# Designing an antibody against ribosomal protein uS9

The target is bacterial small ribosomal subunit protein uS9.

Target sequence (residues named without a prefix): MKYYATGRRKTAIARVWLMPGEGKISINRREAEQYLTRPTNMKFVEQPLVETDTRESYDVWATARGGGLSGQAGAVRLGIARALIRINGEFRAPLKAAGHLSRDPRKKERKKYGRRGARARFQFSKR

Starting Fv (heavy chain H:, light chain L:, each numbered sequentially): VH: QVQLVQSGAEVKKPGASVKVSCKASGYNSSKAVLHWVRQAPGQGLEWMGYISLHYGIIKYNEKFRGKATMTSDTSASTAYMELSSLRSDDTAVYYCARLGFLSPNFAYWGQGTTVTVSS VL: DIVMTQSPSTLSASVGDRVTITCKASQDIFSVLAWYQQKPGKAPKLLISDADYLESGVPSRFSGSGSGTEFTLTISSLQPDDFATYFCQQGFVEPPTFGQGTKLEIK

Folding the sequences together gives this model.
């Protein structure tokens, strides 16, 4: 099943498709890492897939227009998160908790994950 | 190099069944998602569904639910499609196909398997 | 399902001609359209992705254009190898659907 969603950030707009695959991420017909150039933008795009433990099981095909590459990365990220919820509604809670359903999720640096307490990570429950 | 090789032509009588195979080779073939597309004589192309070799996920076009059954042998990087209760209008070339790596289009095709159903 | 309608169904042309094939979608598919070439007894070959992106190895005389609901495939100077059937295909929503085909014949 092919899952489609859109995402926005600032003036950037993305259209995102997810389908079962091997973990490929394409933006505007280029490998996402090559297209985005900056590792921080690439990691930002990947985060919804990593959070849901689906990074290697779906291919992502995206188009992005408007804004800069950082804005486009944010738009693609939001589109991925929305498409993942269509795949499995149980993904909504962890994606929301990690801030992946917000247009501006970078209010704080996310690299401080190691400060999590006794509930350091949500266990993804297969349904 | 990505390659899809299908089983040979089949001639069947109405009411029989047939099983077509598609073996993937090349880049990441054990994780391939293989699509099936049919082409009746003088007709266009119809998408029938897909199977993910690694994850076992199957999606049917509703038109073919109940007619087609997709299975796989992941260790052989091979997908199968069985057509049941064959009728003369099941006569077609059946292709397997794989999407390209940078766009959601059928970049790789098997050579096709001709299935002929006649009395 | 999104219906893809091609015109013309058959086109007769001579080597060197400029030909144009049209594809219409029954609803907005943005630019998520592919073009395929198919010769008798052979599998389809992907020519163009995303309405206007020429796939690797495809001669530059092929071009695509359009967005929304109307799309064209153009061959600027027809060569003998170009006599084939051409299909458009939308990839925007499942099921992916194809046009009925345009057969390009030698005049």
């Amino acid at each position: 099943m092919k899952y489609y969603a859109t995402g926005r950030r600032k003036t950037a707009i993305a259209r995102v498709w997810l389908m079962p695959g091997e973990g490929k991420i394409s933006i505007n017909r280029r490998e996402a890492e090559q297209y985005l150039t900056r590792p921080t933008n690439m990691k930002f795009v990947e985060q919804p897939l990593v959070e849901t433990d689906t990074r290697e099981s779906y291919d992502v095909w995206a188009t992005a227009r408007g804004g800069g590459l950082s804005g486009q990365a944010g738009a693609v990220r939001l589109g991925i998160a929305r498409a993942l919820i269509r795949i499995n509604g149980e993904f909504r809670a962890p994606l929301k908790a990690a801030g992946h359903l917000s247009r501006d999720p970078r209010k704080k640096e996310r690299k401080k994950y190691g400060r999590r307490g006794a509930r350091a990570r949500f266990q993804f429950s297969k349904r | 190099q990505v390659q899809l090789v299908q089983s040979g032509a089949e001639v069947k009588k109405p009411g029989a069944s047939v099983k077509v195979s598609c073996k993937a080779s090349g880049y990441n073939s054990s994780k391939a998602v293989l699509h099936w597309v049919r082409q009746a004589p003088g007709q266009g192309l119809e998408w029938m569904g897909y199977i993910s070799l690694h994850y076992g996920i199957i999606k049917y076009n509703e038109k073919f639910r109940g007619k087609a059954t997709m299975t796989s042998d992941t260790s052989a990087s091979t997908a199968y499609m069985e057509l049941s209760s064959l009728r003369s209008d099941d006569t077609a070339v059946y292709y397997c196909a794989r999407l390209g790596f940078l766009s959601p289009n059928f970049a790789y095709w098997g050579q096709g398997t001709t299935v002929t159903v006649s009395s | 399902d999104i219906v893809m309608t091609q015109s013309p169904s058959t086109l007769s042309a001579s080597v060197g001609d400029r030909v144009t094939i049209t594809c219409k979608a029954s609803q907005d598919i943005f630019s998520v359209l592919a073009w395929y070439q198919q010769k008798p007894g052979k599998a389809p070959k992907l020519l163009i992705s995303d309405a206007d992106y020429l796939e690797s190895g495809v001669p530059s005389r092929f071009s695509g254009s359009g967005s929304g609901t109307e799309f064209t495939l153009t061959i600027s100077s027809l060569q003998p190898d170009d006599f084939a059937t051409y299909f458009c295909q939308q990839g925007f929503v499942e099921p992916p659907t194809f046009g009925q085909g345009t057969k390009l014949e030698i005049k």

All structures and binding effects here are model predictions, so experiments might show something different.

## Variant 1

Could you say whether H:Y55N, H:S103T and H:P104L together favour binding?

Result: No, they are predicted to be unfavourable. In the starting design, H:Y55 in CDR-H2 hydrogen-bonds to the target's E56 backbone, while in CDR-H3 H:P104 rests against W61 and H:S103 grazes it. The variant cannot be placed reliably on the target, so the cause is unclear. The starting sequence remains the working design.

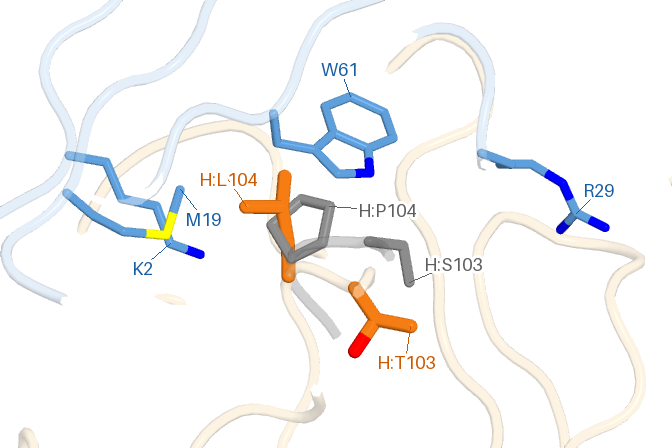
H:P104L and H:S103T near target M19 and W61, with old side chains gray, new ones orange and target residues blue. These views use one predicted model apiece and draw its polar contacts as dashes; the discussion ignores those that don't recur across predictions.

## Variant 2

Does the variant with H:Y50W, H:I57F and L:E55R hold onto the target as well as before?

Result: No, its predicted hold is far weaker. H:Y50 originally hydrogen-bonds to the M1 backbone and lies against P20, which H:I57 brushes; L:E55 has no consistent contact. No dependable binding arrangement emerges. Two enlarged CDR-H2 side chains may crowd P20.

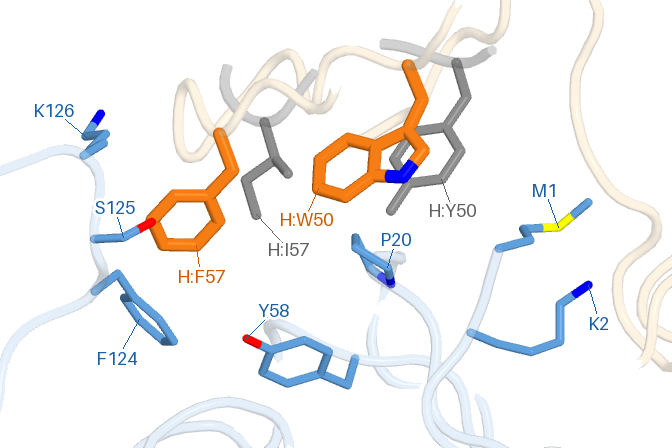
H:Y50W and H:I57F near target M1, P20 and Y58.

## Variant 3

Would H:N28S, H:Y55R and L:V32L disrupt binding?

Result: No, predicted binding looks undisturbed. H:S28 hydrogen-bonds to E22, which the asparagine only skimmed. H:R55 trades the tyrosine's bond to E56 for one to S57, and L:L32 reaches W61 as well as W17. Gains and losses may cancel, and the mutations are not kept.

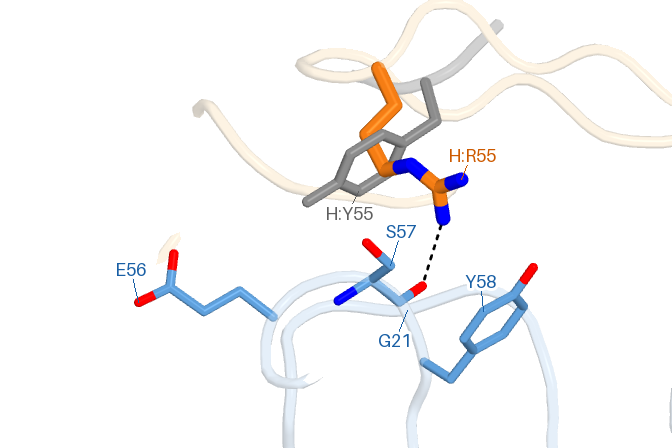
H:Y55R beside target E56 and S57.

## Variant 4

Do H:Y55L, H:S103T and L:V32N give the target a stronger partner than the working design?

Result: No, an equivalent one is predicted. H:L55 still meets S57 but lacks a hydroxyl to bond with E56. L:N32 largely lets go of W17, and H:T103 stays marginal at W61. A new contact between H:P104 and K2 may compensate. The working design stands.

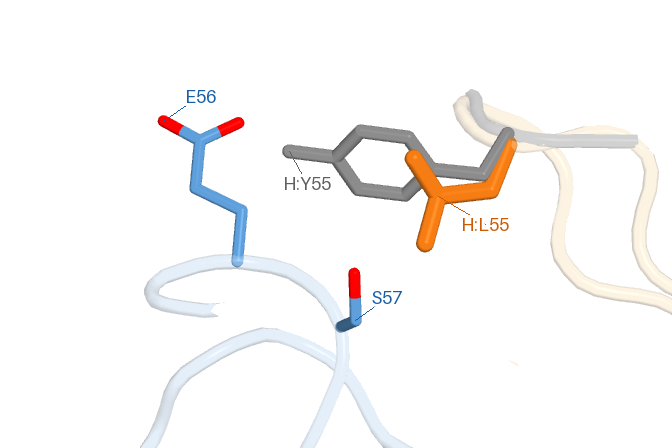
H:Y55L near target E56 and S57, with the old binder laid onto the new pose.

## Variant 5

If H:V33D, H:Y50R and H:L99F were made, would binding suffer?

Result: Yes, it is predicted to suffer badly. The original residues cover G21, P20 and M19, respectively. The variant yields no trustworthy complex to inspect, but two charges and a bulkier ring plausibly suit this largely nonpolar stretch poorly.

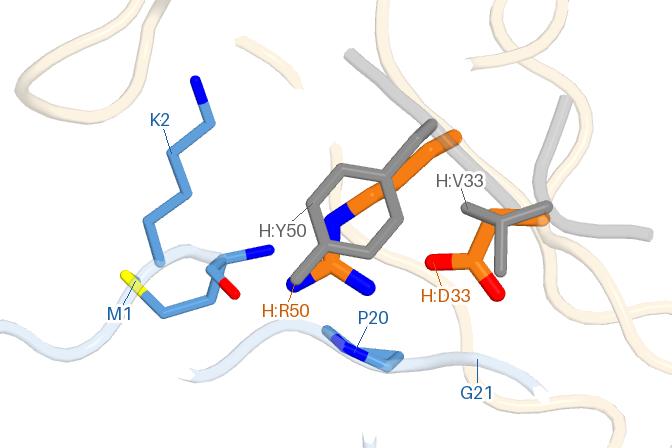
H:Y50R and H:V33D near target M1, P20 and G21.

## Variant 6

Is the effect of H:F101M, H:S103T and L:V32A on affinity positive, negative or null?

Result: About null, as computed. H:M101 only brushes K24, where the phenylalanine sat firmly, L:A32 loses W17, and H:T103 remains peripheral. The H:L102 backbone bond to S26 also disappears. The contacts do not explain why these losses are tolerated, and nothing is carried forward.

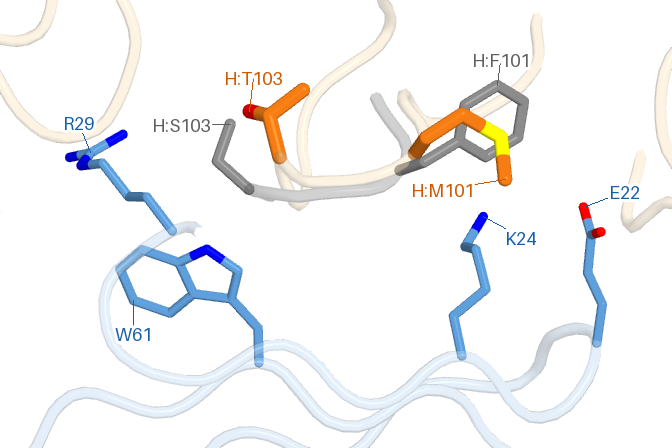
H:F101M and H:S103T near target K24, R29 and W61.

## Variant 7

Are H:H35M and L:V32F a favourable change for binding?

Result: No, the prediction is unfavourable. H:H35 has no regular target partner, whereas L:V32 in CDR-L1 leans on W17. The variant's placement is uncertain. Phenylalanine could be too large beside W17, or replacing the histidine could alter the antibody's own packing.

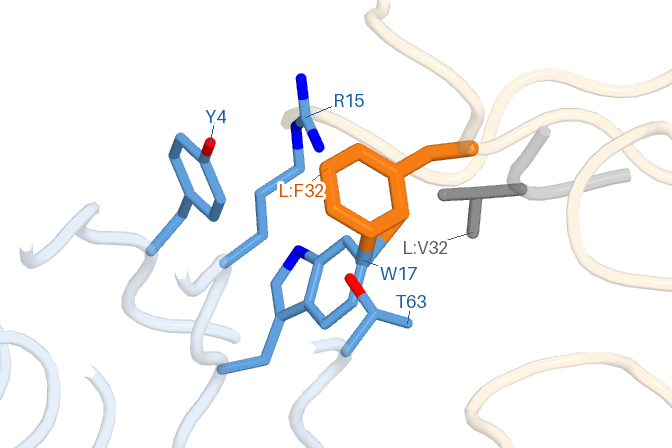
L:V32F near target Y4, R15 and W17.

## Variant 8

With H:Y50V and H:A107S, does the antibody hold on as well as before?

Result: Yes, and even better in the prediction. H:V50 gives up the tyrosine's M1 hydrogen bond and P20 packing, and position H:107 stays out of steady contact. Meanwhile H:I57 settles against Y58, suggesting that a smaller side chain lets CDR-H2 sit differently, though neither mutation is tested alone. Both enter the working design.

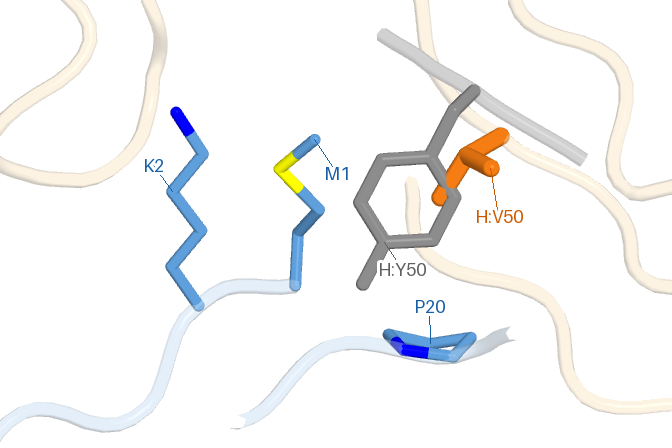
H:Y50V near target M1, K2 and P20.

## Variant 9

Would H:Y27F, H:L99A and L:Y53W disrupt binding?

Result: Yes, modelled binding is weakened. Shortening H:L99 removes its hydrophobic contact with M19, and a salt bridge from H:K31 to E56 is lost. Either may outweigh the packing H:N28 gains on E22. Like the tyrosines they replace, H:F27 skims E22 and L:W53 lies against R29.

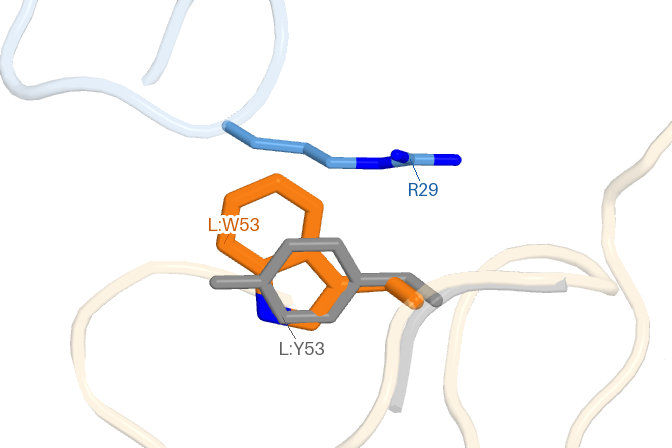
L:Y53W beside target R29.

## Variant 10

Could you check whether H:V50Y, L:F30I and L:V93E give the target a stronger partner?

Result: Yes, a stronger partner is predicted. L:F30 met only R15, whereas the branched L:I30 fits against the strand residues Y4, R15 and W17. The restored H:Y50 covers P20, and L:E93 just reaches K2. Broader CDR-L1 packing is a plausible contributor, but its share cannot be separated. This becomes the working design.

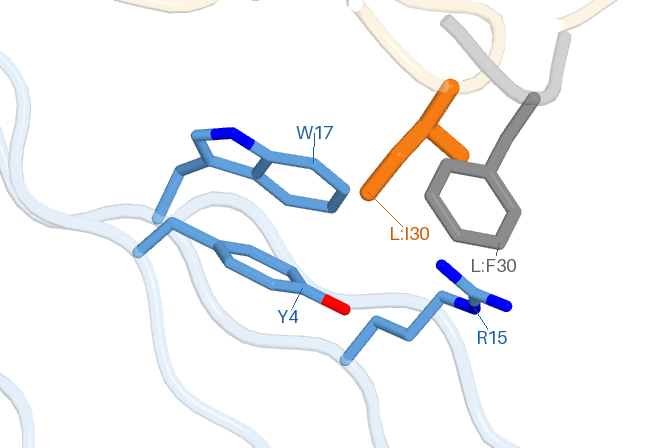
L:F30I beside target Y4, R15 and W17.

## Variant 11

If H:V33F, H:L102Q and H:S103Y were introduced, would binding suffer?

Result: Yes, a large loss is predicted. In the working design, H:V33 fits against P20 and G21, H:L102 lies along the R29–E31 loop, and H:S103 grazes R29 and W61. No reliable complex is found. The two new rings may lack room, and glutamine may replace leucine's nonpolar surface poorly.

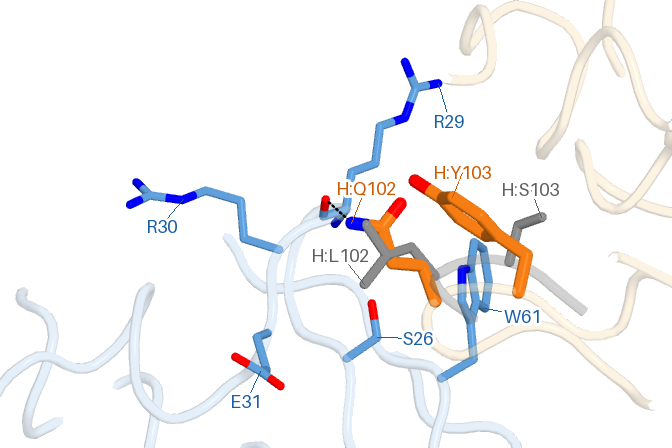
H:L102Q and H:S103Y near target S26, R29, R30, E31 and W61.

## Variant 12

Is the effect of H:N28Y, H:P104Q and L:E94W on affinity positive, negative or null?

Result: Strongly negative, by prediction. Three contact sites change at once: H:N28 hydrogen-bonds to E22, H:P104 sits on M19 and W61, and L:E94 bonds to the M1 backbone. With the variant's binding geometry unresolved, no single mutation can be blamed.

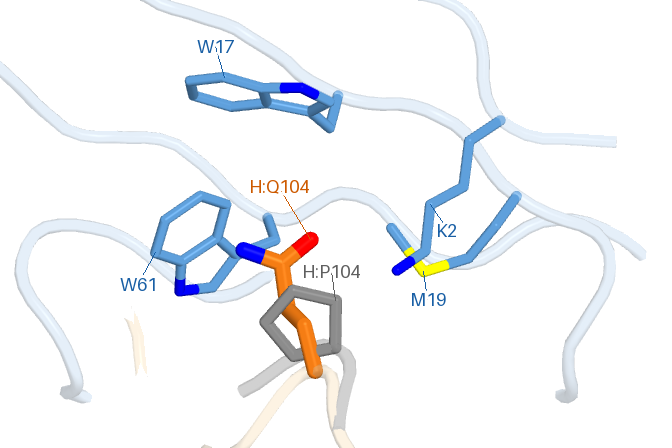
H:P104Q near target W17, M19 and W61, with the variant laid onto the earlier design's pose.

## Variant 13

Could you say whether L:D50N, L:Y53I and L:F92R favour binding?

Result: No, they are computed to be highly unfavourable. Neutral L:N50 loses the salt bridge to R29, although L:I53 still touches that arginine. L:R92 gives up aromatic packing on Y4 and W17 and brings a positive charge near R86. Backbone bonds to S26 and K2 also vanish, as does the L:I30 contact with R15. Poorer charge matching and lost packing probably both matter.

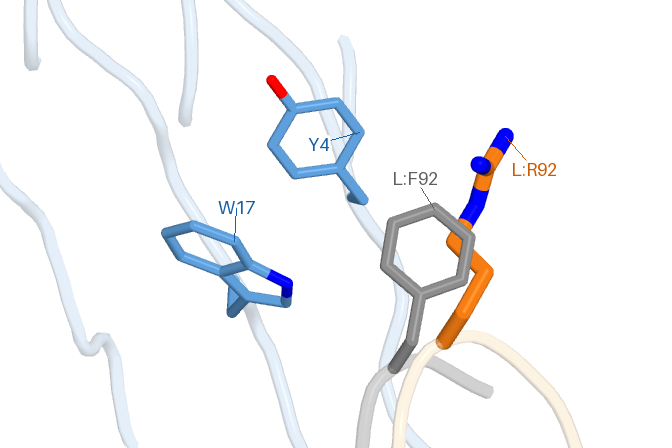
L:F92R near target Y4 and W17.

## Variant 14

Does the variant with H:V33H, H:Y50W and L:Y53D hold on as well as before?

Result: No, it is expected to hold far less well, and it has no convincing placement. H:V33 and H:Y50 already meet P20, so larger residues may crowd it. L:Y53 lies against R29; aspartate offers that arginine an opposite charge, but its own effect is hidden in this combination.

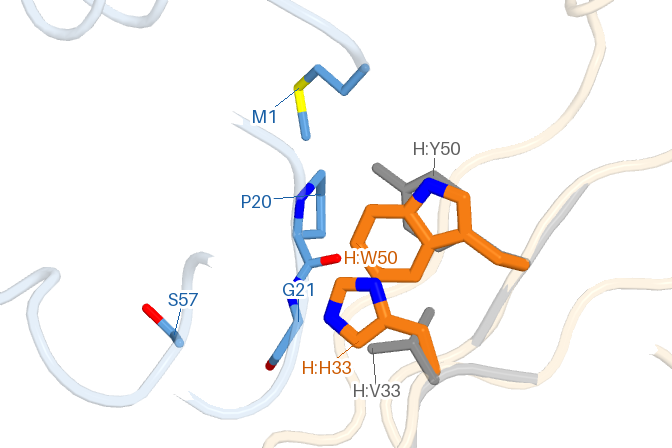
H:V33H and H:Y50W near target P20 and G21, with the variant laid onto the earlier design's pose.

## Variant 15

Would H:N28D, H:S103T and L:V32I disrupt binding?

Result: Yes, predicted binding declines. H:D28 replaces a hydrogen bond to E22 with a nearby like charge, making repulsion a likely cause. L:I32 adds W61 to its W17 contact, but L:I30 loses Y4. H:T103 still only brushes W61.

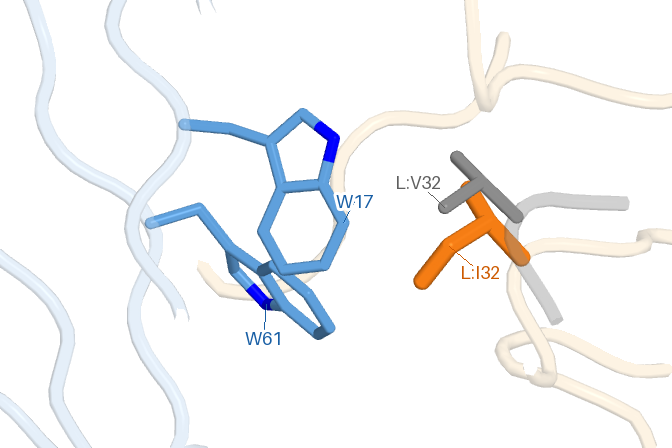
L:V32I beside target W17 and W61.

## Variant 16

Do H:P104F and L:G91D give the target a stronger partner than the working design?

Result: No, a roughly equivalent one in the model. H:F104 extends beyond M19 and W61 to K2, W17 and D59, and L:D91 swaps a backbone bond to K2 for a salt bridge. H:Y27 also gains a bond to K24. However, H:L102 loses its bond to S26, L:I30 leaves R15 and L:F92 leaves W17, perhaps offsetting the gains. Neither mutation is kept.

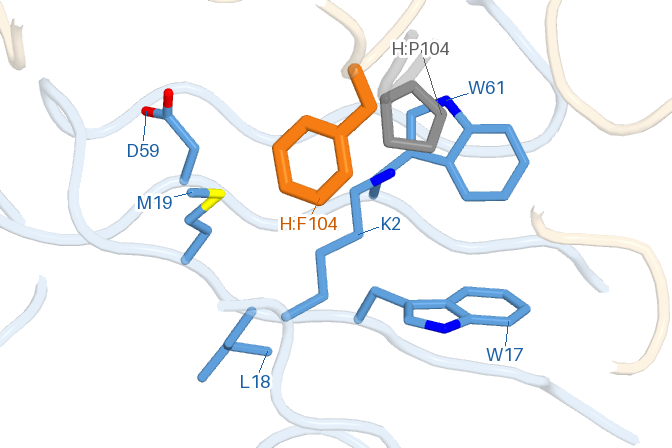
H:P104F among target K2, W17, M19, D59 and W61.

## Variant 17

If H:Y50I, L:Y53Q and L:G91Y were made, would binding suffer?

Result: No, it is predicted to improve. H:I50 and L:Q53 preserve contact with P20 and R29 using smaller side chains, and H:K59 now reaches M1. L:Y91 exchanges glycine's backbone bond to K2 for faint contacts with K2, W17 and W61, while L:I30 loses Y4. These changes do not clearly explain the gain. All three mutations are kept.

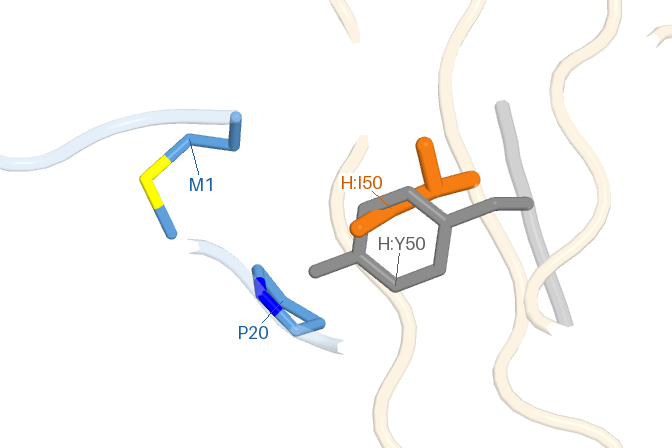
H:Y50I near target M1 and P20.

## Which design comes out best?

Variant 17 does, carrying H:Y50I, H:A107S, L:F30I, L:Y53Q, L:G91Y and L:V93E relative to the start. Its predicted binding is far better than the starting design's, with moderate confidence in the modelled interface.

Final sequence: VH: QVQLVQSGAEVKKPGASVKVSCKASGYNSSKAVLHWVRQAPGQGLEWMGIISLHYGIIKYNEKFRGKATMTSDTSASTAYMELSSLRSDDTAVYYCARLGFLSPNFSYWGQGTTVTVSS VL: DIVMTQSPSTLSASVGDRVTITCKASQDIISVLAWYQQKPGKAPKLLISDADQLESGVPSRFSGSGSGTEFTLTISSLQPDDFATYFCQQYFEEPPTFGQGTKLEIK

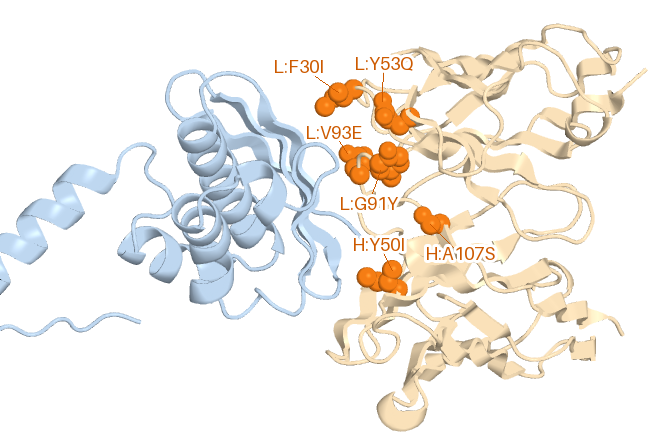
The final complex, with the target pale blue, the binder pale orange and side chains that differ from the start as orange spheres.

## What does this target want from a binder?

The predictions favour nonpolar cover over the target's strands: H:I50 and H:I57 at P20, H:P104 at M19 and W61, L:I30 at R15, L:V32 at W17 and W61, and aromatic L:F92 at Y4 and W17.

On the target's loops, they favour complementary polar groups. E22 takes a hydrogen bond from H:N28 and a salt bridge from H:R98, while R29 pairs with acidic L:D50 and L:E55. H:L102 adds packing along R29–E31. Positions H:55 and H:101 appear more forgiving.

Because mutations always come in groups, the warnings are inferences. The predictions favour keeping H:V33 small and uncharged, retaining leucine at H:99, and avoiding tryptophan or arginine at H:50, where valine, tyrosine and isoleucine each appear in an improved variant. They also argue against placing an acid beside E22, removing the L:D50 charge opposite R29, or replacing the L:F92 ring with arginine.